# Reading a Binder Interface on a PIN-Family Toxin Component

Target, a putative toxin-antitoxin system toxin component of the PIN family, from Bacteria (possibly one domain of it): MRVVVDTNVVVSAAFFGGQPQGILDAWRDGRIEIAVSEAILAEYEAVLRRIAERYPPINPEPVLRLLFSKTRLVQPARVDPTVCADPHDLKFIEAALGGAAQIIVSGDRHLLAVTGIPGVTVLRPAEFVDRLRGAG

Starting binder, a nanobody, numbered sequentially along the chain: QVQLAESGGGLVQPGGSLRLSCSASGGLDRILLIGWYRQAPGKQRELVASILGLGVVRTNYADSVKGRFTISRDNVEKRVYLEMNNLKPEDTAVYYCNALHRTTFYWGQGTQVTVSS

Co-folded model of the target and the binder:
């Protein structure tokens, strides 16, 4: 199963336990494939490094090594920018279409409101973790 | 563009308490990392406390404030608080809220805390 993961979900999964951790466990175990564009991967790195600047107990390097070595680099497809109210979130939709990812995992209300993208469903982290358990 | 607003500063005697508050334009639901910094006259801005996360959170404190200050996040009121207890003259500073939105850090204008007899 190939998925695109919102940056805040990656950060939450990397540094907290609970439902978001189940996503990283599935990814590490090869049960899911996380698709990224270059823009998404750059955002993951920039956000993780900025958090580490201001929250010293966080060490971003282990999760960054996994992100650079185990994510699937895909070519984003162009989409109508009006499909999402926040233009900064378009990259996740573009990667899902271009990379043929079926699911975008996000808690962001702007991404969750996106509909009508063929073959792509936006799920909250809890809903996605439940789907992984049901598939098992 | 995120605008941060601090409140709750003031003049207090040594041993007293204050509660600082920070809010963000558009709310806090997309902001995972918020910190309180302070700058005393002639000194560099320093971290006081930070809170990471939306639901389950992690907190971090400067050694000088551990046990006296508490950072917290209220998702209903959409505010981050700094409860400051047992205040000392060395806590006198302008206190700033700082938030990471996407890849950019935003700063409030600051609120003055003065601890003086």
């Amino acid at each position: 199963m190939r998925v695109v993961v919102d940056t805040n979900v990656v950060v939450s999964a990397a540094f907290f336990g609970g439902q978001p951790q189940g996503i990283l466990d599935a990814w590490r175990d090869g049960r899911i494939e996380i698709a990224v564009s270059e823009a998404i991967l750059a955002e993951y790195e920039a956000v993780l490094r900025r958090i580490a600047e201001r929250y010293p107990p966080i060490n971003p390097e282990p999760v960054l090594r996994l992100l650079f070595s185990k994510t699937r680099l895909v070519q984003p497809a162009r989409v109508d920018p009006t499909v999402c109210a926040d233009p900064h979130d378009l990259k996740f939709i573009e990667a899902a279409l271009g990379g043929a990812a079926q699911i975008i995992v996000s808690g962001d209300r702007h991404l969750l409101a996106v509909t009508g993208i063929p073959g792509v469903t936006v799920l909250r982290p809890a809903e996605f973790v439940d789907r992984l358990r049901g598939a098992g | 563009q995120v605008q941060l607003a601090e409140s709750g500063g003031g003049l207090v005697q040594p041993g007293g308490s204050l509660r600082l508050s920070c809010s963000a334009s558009g709310g806090l639901d997309r902001i995972l990392l918020i910190g309180w910094y302070r700058q005393a006259p002639g000194k560099q801005r320093e971290l006081v406390a930070s809170i990471l996360g939306l639901g389950v959170v992690r907190t971090n404190y400067a050694d000088s404030v551990k046990g006296r200050f508490t950072i917290s996040r209220d998702n209903v009121e959409k505010r981050v608080y700094l409860e400051m207890n047992n205040l000392k003259p060395e806590d006198t500073a302008v206190y700033y809220c700082n938030a990471l939105h996407r890849t950019t850090f935003y700063w409030g204008q600051g609120t003055q805390v003065t601890v003086s007899s």

All structures and binding effects described here are computed predictions; none has been measured.

1. Is the R58E+L100F variant predicted to bind the target more strongly? No, it is predicted to bind far more weakly than the starting design, which remains the best design so far. R58, in CDR2, uses its side chain to hydrogen-bond to the backbone of the target's F15 and also lies against F16 and Y55. L100, in CDR3, rests on the target's R50. With both replacements, the model settles on no reliable pose, so the new contacts cannot be read. Phenylalanine's bulkier ring may fit poorly where leucine sat, but the reversed charge at 58 could equally be at fault.

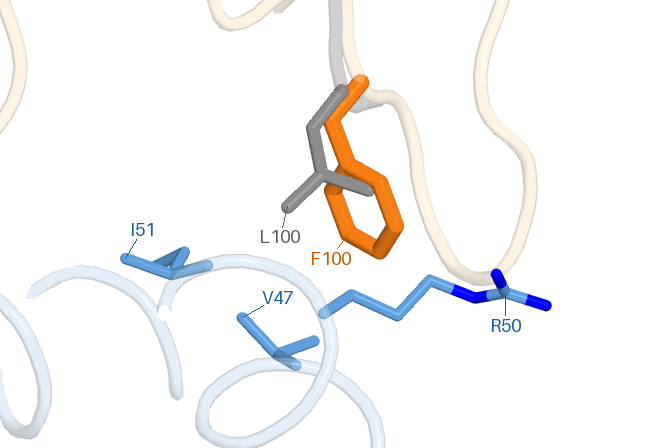
Close-up of L100F laid onto the earlier design's pose, with the old side chain gray, the new one orange and the target's V47, R50 and I51 blue. These views use one predicted model apiece and draw its polar contacts as dashes; some don't hold up in repeat predictions, and the text doesn't count them.

2. Say we engineer R102T into the binder. Gain, loss, or no real change in binding? Loss: the predicted binding is weaker, and the best design so far stays as it was. R102, in CDR3, lies against the target's H88 before the change. Afterwards the modelled pose is too uncertain to show what threonine does. This candidate has only one replacement, so the predicted loss belongs to it. Threonine is shorter and uncharged, and probably cannot replace arginine's long, positive side chain here.

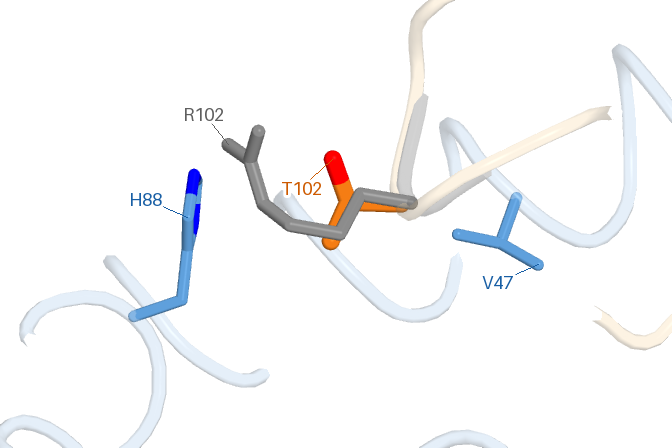
Close-up of R102T, with the target's V47 and H88 drawn.

3. Hey, R58K+L100R: good idea or bad idea for binding? Bad idea; predicted binding drops, and neither replacement is kept. At 58, in CDR2, lysine preserves the positive charge of an arginine that bonds to the backbone of F15 and lies on F16 and Y55. At 100, in CDR3, a greasy leucine resting on the target's R50 becomes a charged arginine. No trustworthy pose emerges to show the new contacts. The likelier problem is L100R, which would bring positive charge towards positive R50, though the pair cannot be separated.

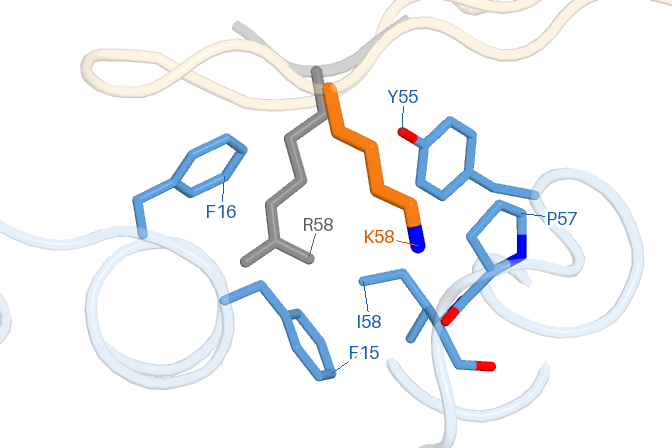
Close-up of R58K laid onto the earlier design's pose, with the target's F15, F16, Y55, P57 and I58 drawn.

4. Should V57I+L100V be considered a gain-of-binding variant? No, it is predicted to lose binding, and by a large margin; the best design so far is unchanged. V57, in CDR2, only grazes the target's F16, while L100, in CDR3, sits on R50. The modelled complex gives no dependable view of either new side chain. Since 57 is at the margin of the contact, suspicion falls on 100, where valine is shorter than leucine and may fill the space less well. That remains an inference, because the two changes came together.

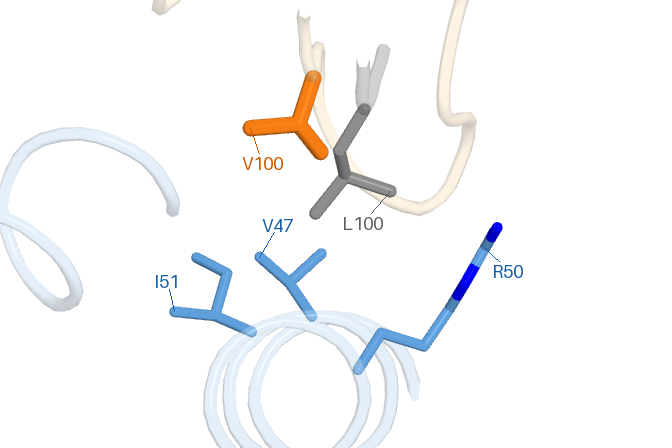
Close-up of L100V, with the target's V47, R50 and I51 drawn.

5. Tell me whether R30S+S50R affects how the binder binds the target. It seems to: predicted binding weakens greatly, and the candidate is set aside. R30, in CDR1, forms salt bridges with the target's D86, D89 and D108 and a hydrogen bond to H110. S50, in CDR2, makes only slight contact with R54 and Y55. The new pose is too unsure to interpret. Serine cannot make those salt bridges, but the new arginine at 50 may matter more, since it puts positive charge near the target's positive R54. The pair leaves this open.

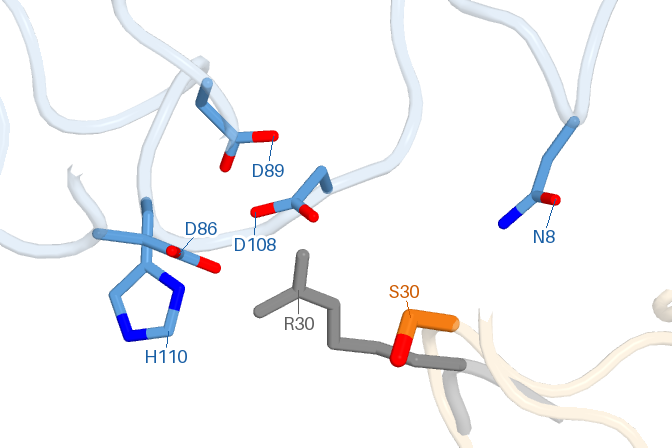
Close-up of R30S, with the target's N8, D86, D89, D108 and H110 drawn.

6. Rank F105V against the best design so far: which binds the target more strongly? The variant appears stronger by prediction, so V105 is carried forward. F105, near the end of CDR3, lies against the target's R50 and R54; valine keeps only the contact with R54. Counting contacts would therefore suggest the opposite result. Perhaps the smaller side chain relieves crowding beside these two long arginines, but the contacts themselves do not show it. As a single replacement, it does earn the predicted gain.

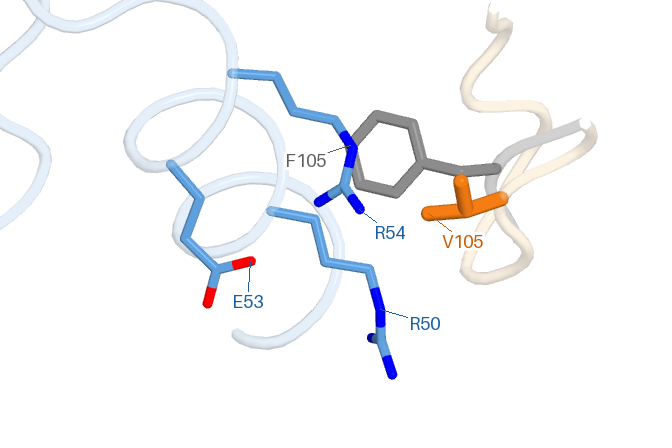
Close-up of F105V, with the target's R50, E53 and R54 drawn.

7. Is the T103N variant predicted to bind the target more strongly? No, it is predicted to bind more weakly, and T103 stays. In the best design so far, this CDR3 threonine touches the target's E43 and A46, while its backbone hydrogen-bonds to R50. Asparagine retains the backbone bond and the contact with A46, gains one with R50, and loses E43. The backbone link is thus not what changed. Asparagine is more polar and lacks threonine's methyl group, which may suit the small, greasy A46 less well.

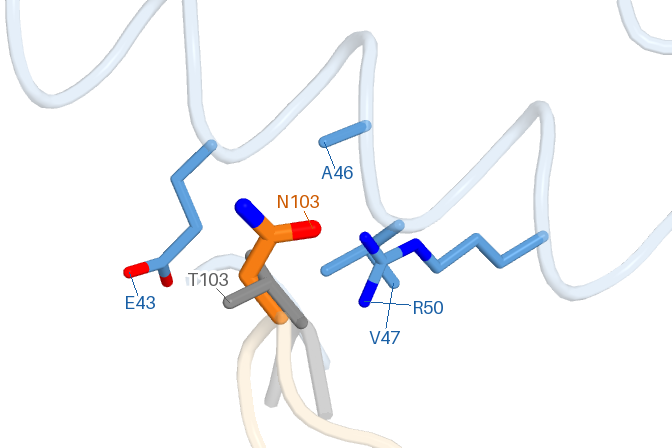
Close-up of T103N, with the target's E43, A46, V47 and R50 drawn.

8. Say we engineer R30N+V57Y into the binder. Gain, loss, or no real change in binding? No real change is predicted, and the best design so far is retained. In CDR1, R30 gives up its salt bridges with the target's D86, D89 and D108 and its hydrogen bond to H110; N30 keeps a hydrogen bond and contact with D108 alone. In CDR2, Y57 still only brushes F16, as valine did. So much lost contact at so little predicted cost suggests that R30's salt bridges contribute less than they appear to, unless Y57 compensates in some unseen way.

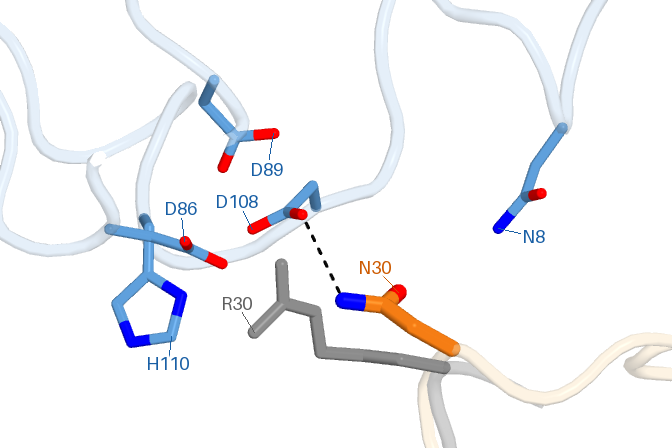
Close-up of R30N, with the target's N8, D86, D89, D108 and H110 drawn.

9. Hey, L32T+R102G: good idea or bad idea for binding? Bad idea; predicted binding drops a long way, and both original residues remain. L32, in CDR1, rests on the target's N8 and V11. R102, in CDR3, now forms salt bridges with D86 and D89 as well as lying on H88. The altered complex has no pose solid enough to inspect. Glycine has no side chain to offer the acidic residues, and threonine is smaller and more polar than leucine. Either change could hurt, and their shares are unknown.

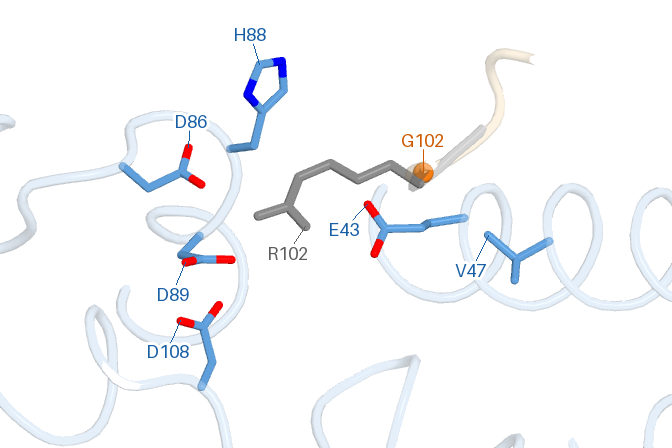
Close-up of R102G laid onto the earlier design's pose, with the target's E43, V47, D86, H88, D89 and D108 drawn.

10. Should S50Q+R58M be considered a gain-of-binding variant? Yes, it is predicted to gain binding, and both CDR2 replacements are carried forward. Q50 keeps the side-chain hydrogen bond that S50 made to the backbone of the target's R54, and adds contact with Y55. M58 loses arginine's bond to the backbone of F15 but still lies on F16 and Y55. Nearby, L33 shifts from I51 to Y55, and T103 gains V47. Glutamine's extra length and methionine's greasy side chain both plausibly suit this aromatic patch, but the gain belongs to the pair.

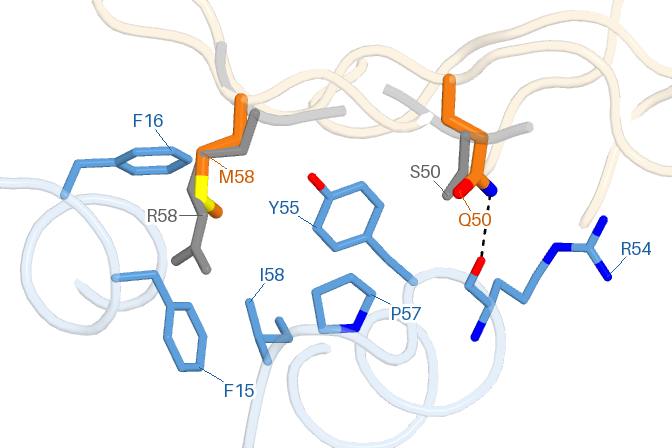
Close-up of S50Q and R58M, with the target's F15, F16, R54, Y55, P57 and I58 drawn.

11. Tell me whether R30G+M58K affects how the binder binds the target. It doesn't appear to: predicted binding is about the same, and the best design so far stands. In CDR1, G30 abandons R30's salt bridges with the target's D86, D89 and D108 and its contacts with H110, leaving a faint touch on N8. In CDR2, K58 keeps F16 but loses Y55. The lost contacts do not explain the steady result. One inference is that R30's exposed charge pairs are worth little overall.

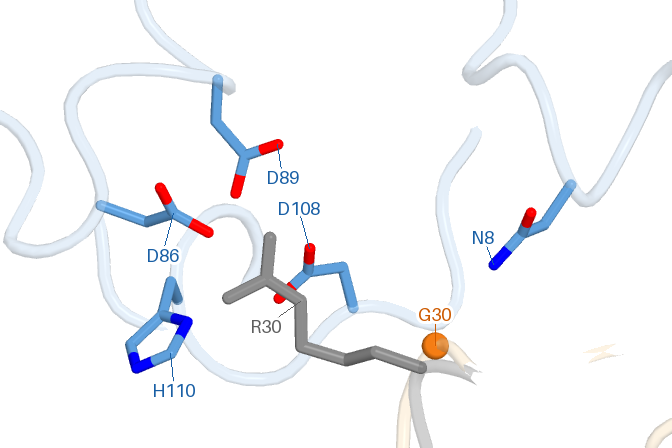
Close-up of R30G, with the target's N8, D86, D89, D108 and H110 drawn.

12. Rank G26S+L54I against the best design so far: which binds the target more strongly? Neither; they look equivalent by prediction, and no replacement is adopted. G26, in CDR1, hydrogen-bonds through its backbone to the target's R109, whereas S26 merely skims that residue. L54, in CDR2, has no lasting contact with the target, and neither does I54. R30 also loses its contact with H110. The G26 bond may therefore add little, although a small offsetting effect from I54 cannot be excluded.

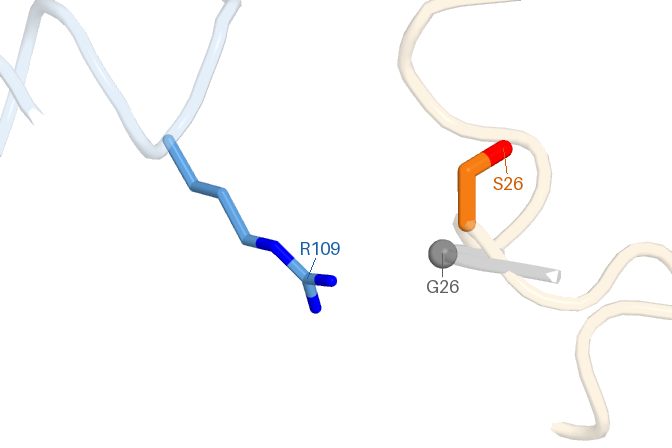
Close-up of G26S, with the target's R109 drawn.

13. Is the R30G+Q50S variant predicted to bind the target more strongly? No, it is predicted to bind far more weakly, so R30 and Q50 stay. G30 loses the CDR1 arginine's salt bridges and gains a backbone hydrogen bond to the target's N8. In CDR2, S50 only lightly meets R54 and Y55, without Q50's bond to the R54 backbone or its contact with Y55. R102 picks up a salt bridge with D108, while T103 loses V47. Serine's shortness is a plausible cause, since R30G was tolerated alongside M58K, but the two losses may also compound.

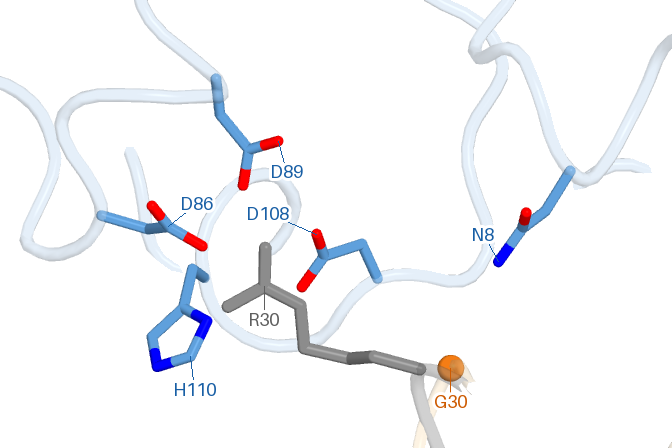
Close-up of R30G, with the target's N8, D86, D89, D108 and H110 drawn.

14. Say we engineer G53S+V105P into the binder. Gain, loss, or no real change in binding? Loss, and a large one by prediction; the best design so far is kept. G53, in CDR2, just grazes the target's F16, while V105, in CDR3, lies against R54. No believable pose shows where the new residues go. Proline's ring stiffens the backbone, which may disturb the CDR3 loop, but the serine cannot be cleared of blame.

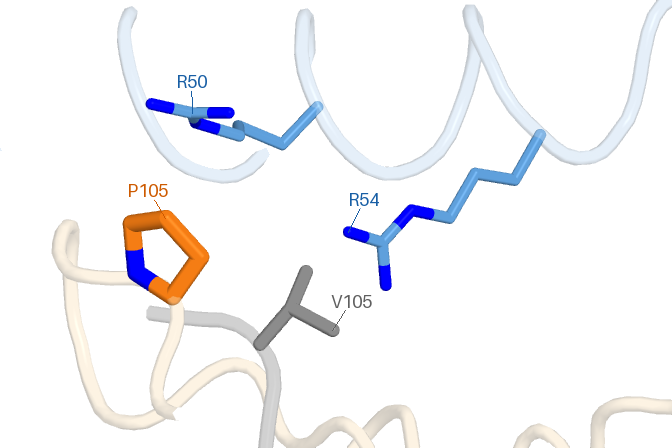
Close-up of V105P, with the target's R50 and R54 drawn.

15. Hey, L52M+L100F: good idea or bad idea for binding? Bad idea; predicted binding falls sharply, and both leucines remain. L52, in CDR2, nestles among the target's F16, I51, Y55 and I58. L100, in CDR3, touches R50 and I51. The model commits to no pose with the replacements. Methionine is still greasy but differently shaped, and phenylalanine is larger than leucine, so a poorer fit at either site is plausible. Which one matters more is unresolved.

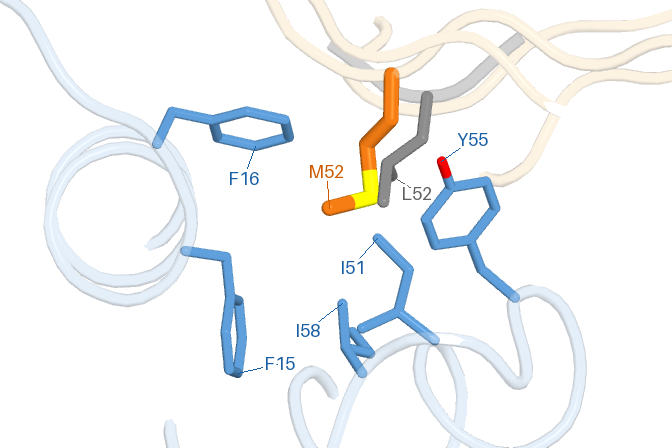
Close-up of L52M, with the target's F15, F16, I51, Y55 and I58 drawn.

16. Should I34V+H101Y be considered a gain-of-binding variant? Yes, it is predicted to gain binding, and both replacements are carried forward. Position 34, in CDR1, has no steady contact with the target before or after. Position 101, in CDR3, had none as histidine, but Y101 forms a hydrogen bond to the target's D86. That new polar contact is the likelier source of the gain, though V34 was never tested apart from it.

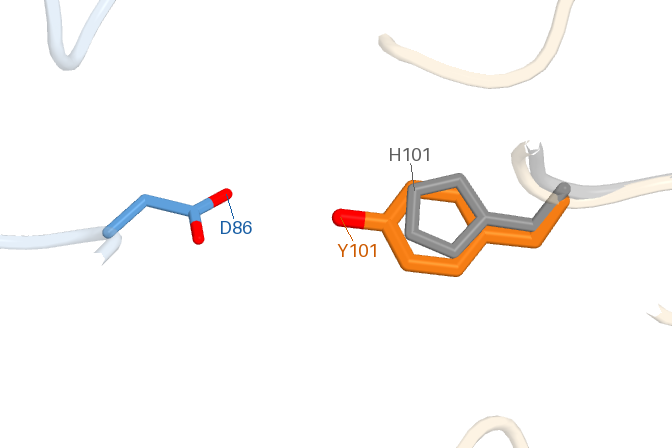
Close-up of H101Y, with the target's D86 drawn.

The overall best is this last candidate, which carries I34V, S50Q, R58M, H101Y and F105V. It is predicted to bind far more strongly than the starting design, with moderate confidence in its modelled interface.

Final design: QVQLAESGGGLVQPGGSLRLSCSASGGLDRILLVGWYRQAPGKQRELVAQILGLGVVMTNYADSVKGRFTISRDNVEKRVYLEMNNLKPEDTAVYYCNALYRTTVYWGQGTQVTVSS

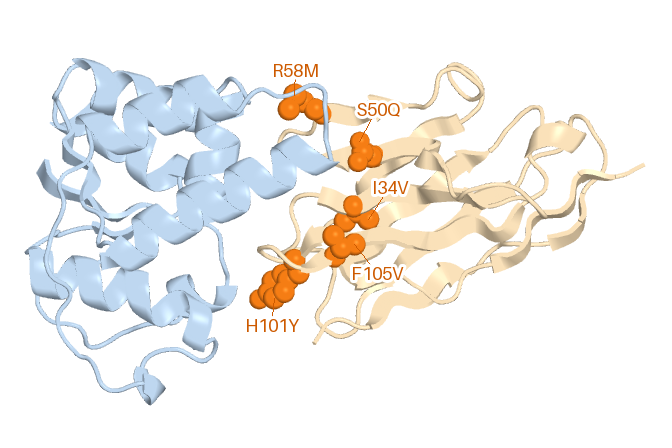
The whole final complex, with the target pale blue, the binder pale orange and the side chains that differ from the start shown as orange spheres.

What does this target want from a binder? The predictions favor a greasy centre with a positive, hydrogen-bonding edge. L52 and M58 cover the target's F16 and Y55, L32 covers N8 and V11, and L100 sits by R50, I51 and R54. Keep leucine at 100: phenylalanine, arginine and valine all coincided with losses, though always beside another change. At 58, methionine came with a gain, and lysine was tolerated in one pair.

At the acidic edge, keep R102, which meets E43, D86 and D89; threonine alone weakened predicted binding. Y101 adds a bond to D86. R30 looks less essential, since asparagine and glycine were each tolerated in a pair, but glycine alongside Q50S was not.

Near the target's R50 and R54, the predictions favor glutamine at 50, threonine at 103 and compact valine at 105. Avoid adding positive charge there, and be wary of proline at 105; both cautions rest on paired changes.